Designing a nanobody against a DNA ligase BRCT domain

The target is the BRCT domain of DNA ligase from Nautilia profundicola: VQKTPFTGKTVVLTGTMSKPRSEIKKMLEDMGAKVSSSVSKKTDFVIYGEDAGSKYDKAKKLGVNLLSEDDMWKMLKEGK

The starting nanobody, numbered sequentially along its chain, is: QVQLVESGGGLVQAGGSLRLSCAASGSTSGINNMGWYRQAPGKERELVAAIFMNGGITYYADSVKGRFTISRDNAKNTVYLQMNSLKPEDTAVYYCAAQLVTRPGKYWGQGTQVTVSS

Backbone model:
């Protein structure tokens, strides 16, 4: 089993993404991430797409790390 | 407004080392994360290393793990990339980027060329 940058991490998805968020959630859960519906101080990343809303603002207010969807994909870059 | 200035690039033989610096100036208090990206000719820009301000979480691309180290100097708003055991495939323009909380998206530096000869 390959570990990824999100294995063991708590993440929140917000905004419009390149795939349905349910697909991205499943993918992240399959690699051992916890995908939560709400942002807290224990959240490791808020992963944002287009038109991110209140969850992005919550991350800003709480000082939670922000990660663009594009960078998420770069961090998961597949091998050749 | 944030401005990012990279330095430290150059020509180096394989197996050598370089240290890149990225100094942030302007309204730096809102920086959420900073990172180093690279782009070789004809290739997409790839994320090489990142440092996130909350908790000091770091990320490294698999191709550079164990060889590169990202660090920061909070007093100078400067992020460094120590590149050891350089290989010809590390040849690229290296860009510093910062994510500010004020808006989605990144501020980018101008880029610095790293060339590793065999």
């Amino acid at each position: 089993v390959q570990k990824t940058p999100f294995t063991g991490k708590t993440v929140v998805l917000t905004g419009t993404m390149s795939k349905p968020r349910s697909e991205i959630k499943k993918m992240l859960e399959d690699m051992g991430a916890k995908v939560s519906s709400s942002v807290s101080k224990k959240t490791d990343f808020v992963i944002y797409g287009e038109d991110a809303g209140s969850k992005y603002d919550k991350a800003k207010k709480l000082g939670v790390n922000l990660l663009s969807e594009d960078d998420m994909w770069k961090m998961l870059k597949e091998g050749k | 407004q944030v401005q990012l200035v990279e330095s430290g690039g150059g020509l180096v033989q394989a197996g050598g080392s370089l240290r890149l610096s990225c100094a942030a100036s302007g309204s730096t208090s809102g920086i959420n994360n900073m990172g180093w990206y690279r782009q070789a000719p004809g290739k997409e820009r790839e994320l090489v290393a990142a440092i996130f301000m909350n908790g000091g979480i770091t990320y490294y691309a698999d191709s550079v793990k164990g060889r590169f180290t990202i660090s920061r100097d909070n007093a100078k708003n400067t992020v460094y990339l120590q590149m050891n055991s350089l290989k010809p495939e590390d040849t690229a323009v290296y860009y510093c980027a910062a994510q500010l909380v004020t808006r989605p998206g990144k501020y980018w530096g101008q880029g610095t060329q790293v060339t590793v000869s065999s």

Every structure and binding outcome described here is a computational prediction, and none has been measured.

What does G105E do to the starting design, where the backbone of the binder's Gly105, in CDR3, hydrogen-bonds to the target's Tyr48? It is expected to reduce affinity sharply. Glu105 finds no lasting partner, and in CDR1 the binder's Asn32 and Asn33 lose hydrogen bonds to the target's backbone. Glycine's small size and flexibility probably let the loop approach Tyr48. The starting design remains the reference, the best design so far, against which each variant is compared.

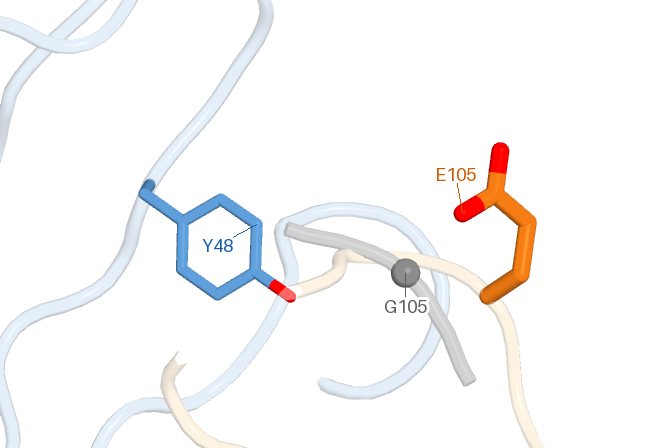
G105E is shown with the target's Tyr48, with the old side chain in gray, the new one in orange and target residues in blue. Only one of the repeated predictions is pictured each time, with dashes for its possible hydrogen bonds; some don't hold up in repeat predictions, and the text doesn't count them.

The binder's Tyr59, in CDR2, rests against the target's Pro5 and Met75, so what happens when Y59F removes its hydroxyl? Affinity is expected to stay about the same, and the mutation is not kept. Phe59 holds both contacts and also reaches the target's Glu78 and Gly79. The binder's Asp62 gains hydrogen bonds near the target's C terminus, while Asn32 and Asn33 lose some of theirs. These changes may roughly cancel.

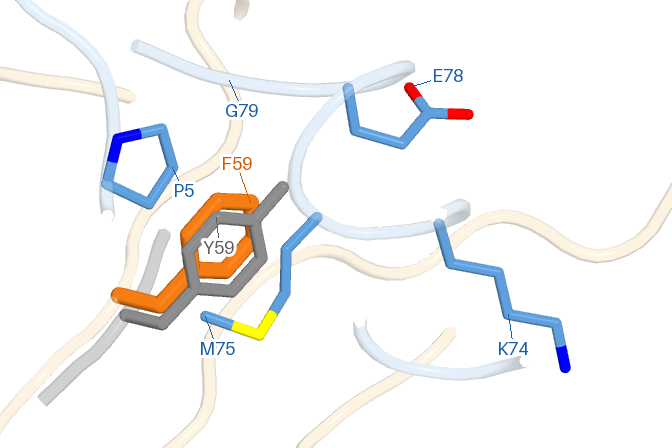
Y59F is shown with the target's Pro5, Met75, Glu78 and Gly79.

How do I57G and L100I fare together, given that Ile57 in CDR2 lies against the target's Phe45 and Leu100 in CDR3 only grazes its Tyr56? The pair is expected to reduce affinity greatly, and the variant has no reliable binding pose. Stripping the hydrophobic side chain from beside Phe45 is a plausible cause, but the two mutations cannot be judged separately.

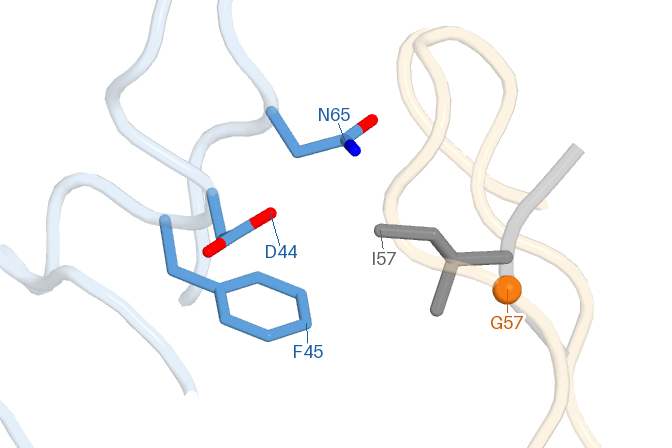
I57G is shown with the target's Asp44, Phe45 and Asn65.

Phe52 in CDR2 sits against the target's Phe45, Asn65 and Leu67, while Arg103 in CDR3 just brushes its Tyr56. What follows from combining F52P and R103N? A large reduction in affinity is expected, and the binder cannot be placed with confidence. Proline removes an aromatic ring from a largely hydrophobic patch and could distort the backbone, although R103N may contribute too.

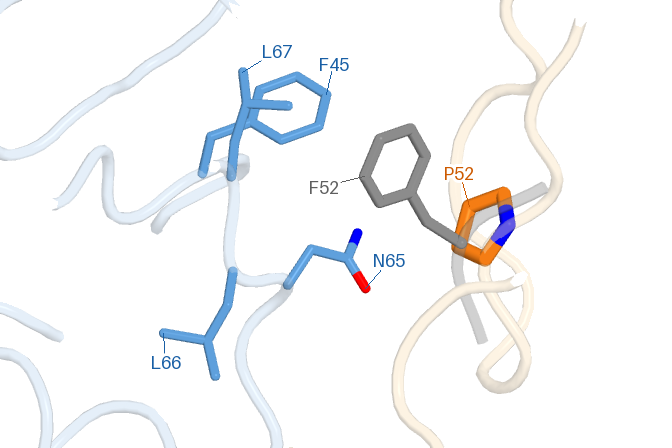
F52P is shown with the target's Phe45, Asn65, Leu66 and Leu67, with the variant laid onto the earlier design's pose.

What about N33S with K106R, when Asn33 in CDR1 hydrogen-bonds to the backbone of the target's Leu66 and Lys106 in CDR3 forms a salt bridge with its Asp71? This variant is expected to reduce affinity steeply. Ser33 makes no stable contact, and the neighbouring Asn32 loses its bond to the target's Val64. Arg106 keeps the salt bridge but brings its positive charge close to the target's Lys74. Serine's short reach, charge repulsion or both could be responsible.

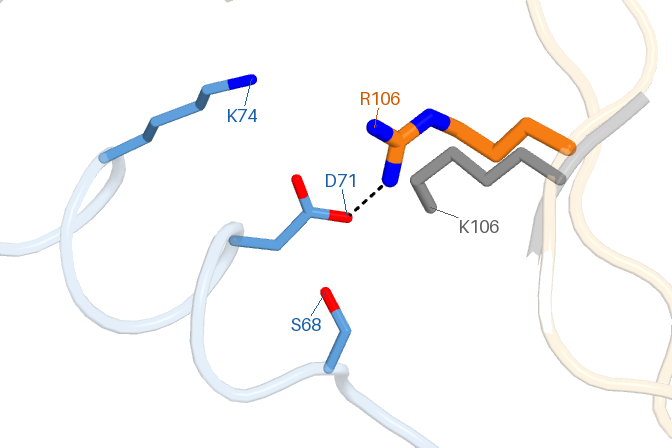
K106R is shown with the target's Ser68, Asp71 and Lys74.

What is the effect of Y59R, which puts arginine in place of the binder's ring against the target's Pro5 and Met75? Affinity is expected to fall sharply, and no dependable pose emerges. Since phenylalanine is tolerated here, these nonpolar target residues probably suit an aromatic ring better than a flexible, charged side chain.

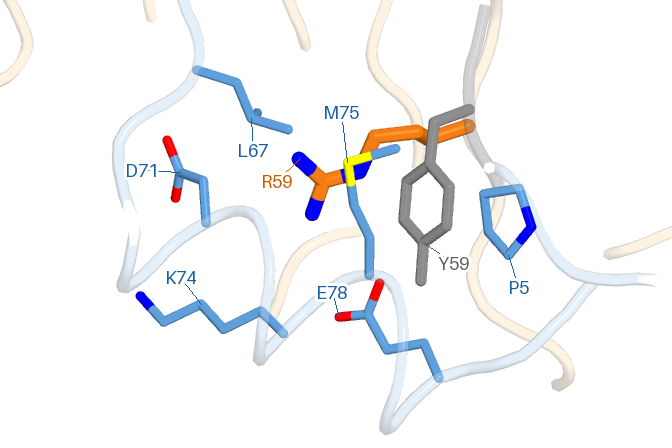
Y59R is shown with target residues including Pro5, Lys74, Met75 and Glu78.

The binder's Asn32 hydrogen-bonds to the backbone of the target's Val64 and Leu66 and lies against Asn65 and Leu66, while Val101 in CDR3 touches the target's Lys60. How does a variant with N32D and V101A compare? It is expected to reduce affinity greatly, and its placement on the target is uncertain. Aspartate lacks the amide that lets asparagine donate hydrogen bonds to backbone carbonyls. That could explain the loss, though this variant alone cannot assign it to either mutation.

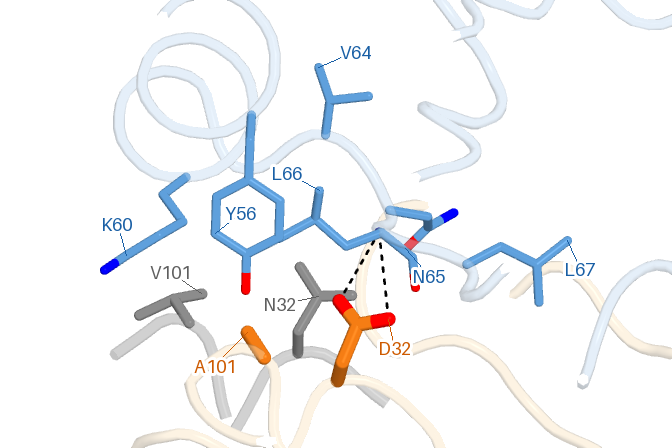
N32D and V101A are shown with target residues including Lys60, Val64, Asn65 and Leu66.

Asn54 in CDR2 touches the target's Gly63 and hydrogen-bonds through its own backbone to the target's Asn65. What does N54K do? It is expected to enhance affinity, and this variant becomes the reference. Lys54 keeps the bond to Asn65 and adds one to the backbone of the target's Lys41, probably because its long side chain can carry an amino group to that loop. Elsewhere, the binder's Tyr59 and Asp62 gain hydrogen bonds to the backbone of the target's Gly79 and Glu78, respectively.

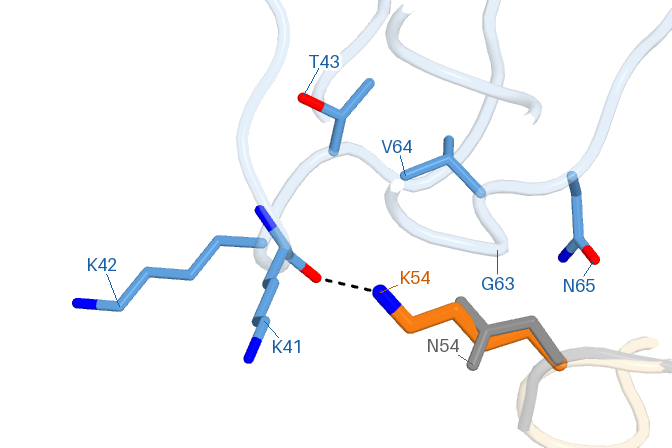
N54K is shown with target residues including Lys41, Gly63 and Asn65.

How does Y59F fare in this reference, where the binder's Tyr59 touches the target's Pro5, Met75 and Gly79 and hydrogen-bonds to the Gly79 backbone? Here it is expected to reduce affinity, so tyrosine stays. Phe59 still lies against those residues but cannot make the hydrogen bond, and Asn32 and Asn33 again lose bonds to the target. The hydroxyl had no partner in the starting design, which may be why removing it costs more now.

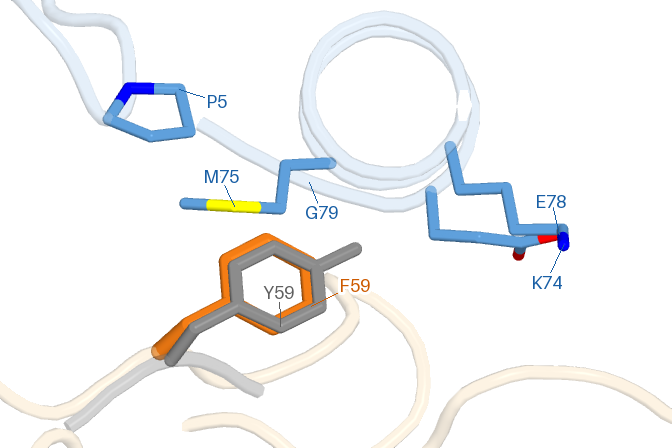
Y59F is shown with the target's Pro5, Met75, Glu78 and Gly79.

What happens with V101A alone, given that the binder's Val101 now touches both Lys60 and Leu66 of the target? An enhancement in affinity is expected, and the mutation joins N54K in the reference. Ala101 stays against Lys60, and its backbone gains a hydrogen bond to the target's Tyr56, perhaps because a smaller side chain lets the loop settle closer. The bond from the binder's Tyr59 to Gly79 disappears, so it seems dispensable in this setting. The result also points to N32D as the likelier problem in the earlier pair, although the background differs.

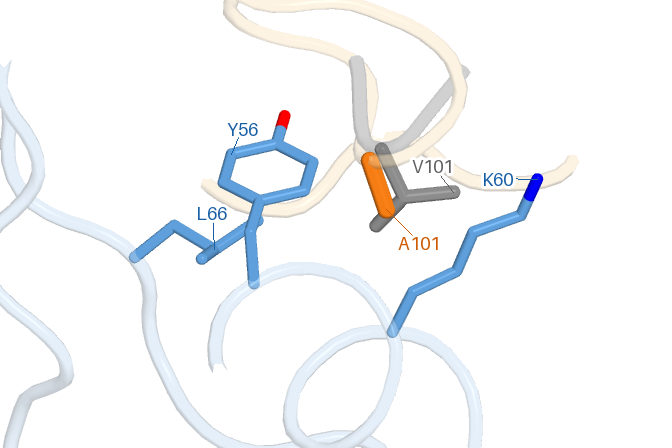
V101A is shown with the target's Tyr56, Lys60 and Leu66.

The binder's Asn32 bonds to the backbone of the target's Val64 and Leu66, and its Lys54 bonds to the target's Lys41 and Asn65. What comes of N32Q together with K54T? Affinity is expected to drop steeply, with no trustworthy pose. Glutamine keeps the amide but may hold it too far out, while threonine is probably too short to reach Lys41. Neither mutation is isolated here.

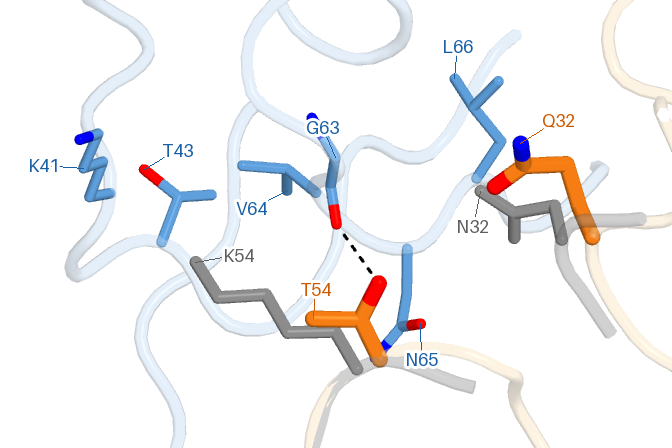
K54T and N32Q are shown with target residues including Lys41, Val64, Asn65 and Leu66.

How does the design respond to P104N, where Pro104 in CDR3 nestles against the target's Tyr48 and Tyr56? The mutation is expected to reduce affinity greatly. Asn104 has no persistent contact, the binder's Gln99 loses its hydrogen bond to Tyr48, and Asn32 and Asn33 lose bonds too. A new bond from the binder's Arg103 to the backbone of the target's Ala52 does not make up for this. Proline likely both stiffens the loop and offers the tyrosines a nonpolar surface.

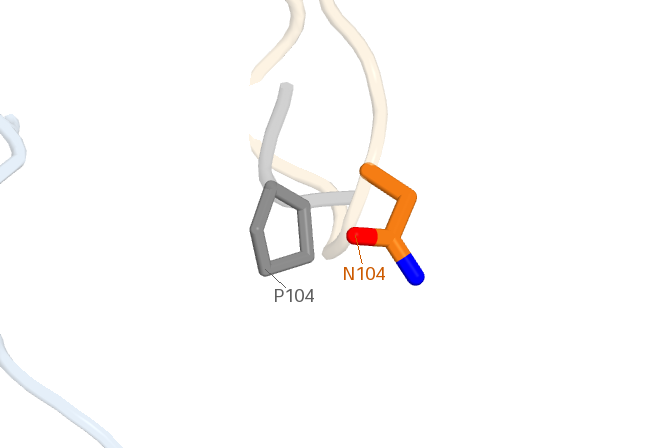
P104N is shown with the old binder laid onto the new pose and no target residue near enough to draw.

What do F52W and T102D do together, when the binder's Phe52 lies against the target's Phe45, Asn65 and Leu67 and Thr102 in CDR3 only skims its Lys60? They are expected to enhance affinity, and both enter the reference. Trp52 keeps the old contacts, extends to the target's Met75 and hydrogen-bonds to the backbone of its Leu66, which the binder's Gln99 now also touches. Asp102 remains at the fringe of Lys60. Tryptophan's larger ring and its NH donor offer a plausible explanation, but aspartate's charge could also help, so the credit belongs to the pair.

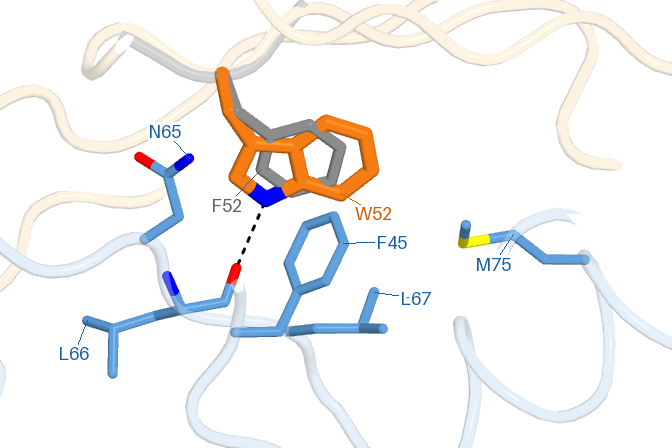
F52W is shown with the target's Phe45, Asn65, Leu66, Leu67 and Met75.

Gly30 in CDR1 has no lasting contact with the target, so what does G30S do? Affinity is expected to be essentially unchanged, and the mutation is not carried forward. Ser30 finds no partner either, which suggests that this position lies outside the interface.

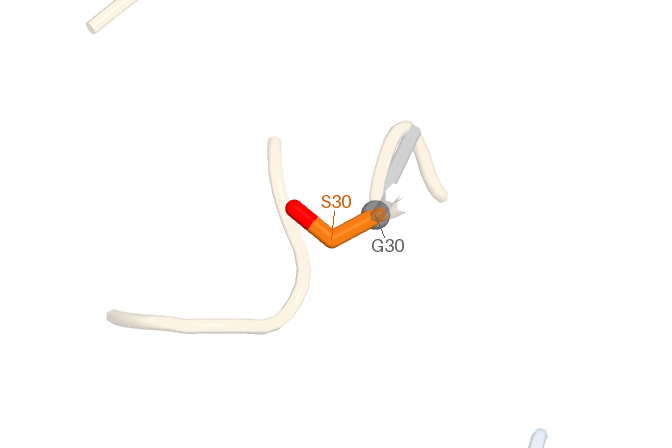
G30S is shown with no target residue close enough to draw.

What is the result of K106N, at the binder's lysine that forms a salt bridge with the target's Asp71? A large reduction in affinity is expected. Asn106 hardly reaches Asp71, and the binder's Ala101 loses its bond to the target's Tyr56. The shorter, neutral side chain cannot form the salt bridge, which probably helps anchor CDR3. Arginine did keep that bridge, but it was tried only alongside N33S.

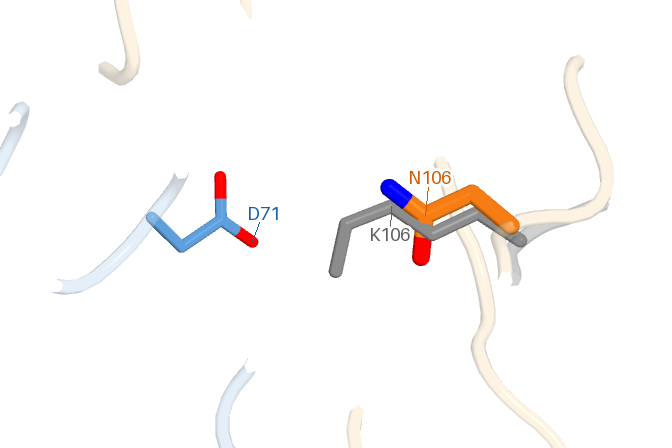
K106N is shown with the target's Asp71.

How does G105T fare, at the binder's glycine whose backbone bonds to the target's Tyr48? It is expected to reduce affinity, and glycine stays. Like glutamate before it, Thr105 loses the bond and makes no stable contact in its place. With both a charged and a neutral replacement doing this, the likely problem is added bulk or restricted backbone geometry.

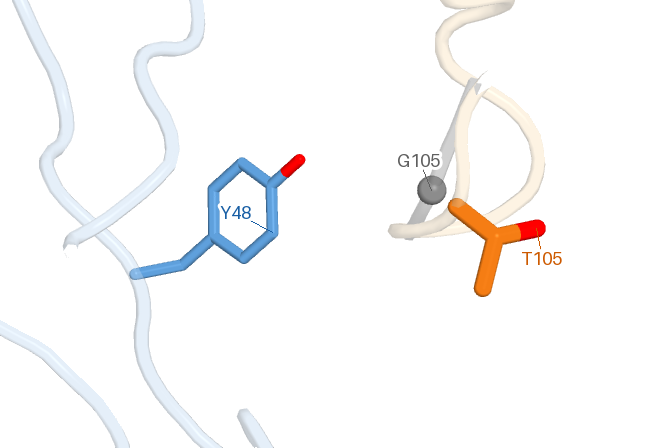
G105T is shown with the target's Tyr48.

The best design overall carries F52W, N54K, V101A and T102D. It has a confidently predicted interface and is expected to enhance affinity greatly over the start. Its sequence is: QVQLVESGGGLVQAGGSLRLSCAASGSTSGINNMGWYRQAPGKERELVAAIWMKGGITYYADSVKGRFTISRDNAKNTVYLQMNSLKPEDTAVYYCAAQLADRPGKYWGQGTQVTVSS

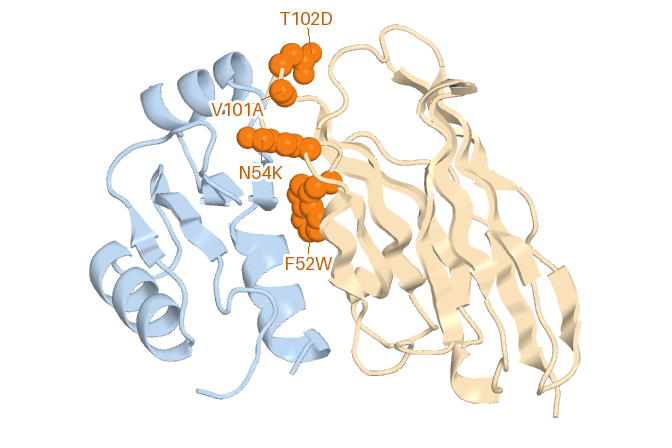
The whole final complex is shown with the target in pale blue, the binder in pale orange and the side chains that differ from the start as orange spheres.

For this target, the predictions favor a binder that hydrogen-bonds to the backbone at Val64 and Leu66 and covers the neighbouring nonpolar surface. The binder's Asn32 and Asn33 supply those bonds. Its Trp52, favored together with Asp102, adds another and spans the target's Phe45, Leu67 and Met75, with the binder's Ile57 and an aromatic residue at 59, preferably tyrosine, alongside. A long donor at binder position 54, lysine here, reaches the target's Lys41 backbone.

Around the target's Tyr48 and Tyr56, the predictions favor a close-fitting CDR3 with polar Gln99, small Ala101, rigid Pro104 and flexible Gly105. The target's Asp71 pairs with the binder's Lys106 and hydrogen-bonds to its framework Tyr37. The predictions argue against a side chain at binder position 105, arginine at 59, and asparagine at 104 or 106. Changing the binder's Asn32, Asn33 or Ile57, or putting proline at 52, also looks risky, though that evidence comes only from paired mutations.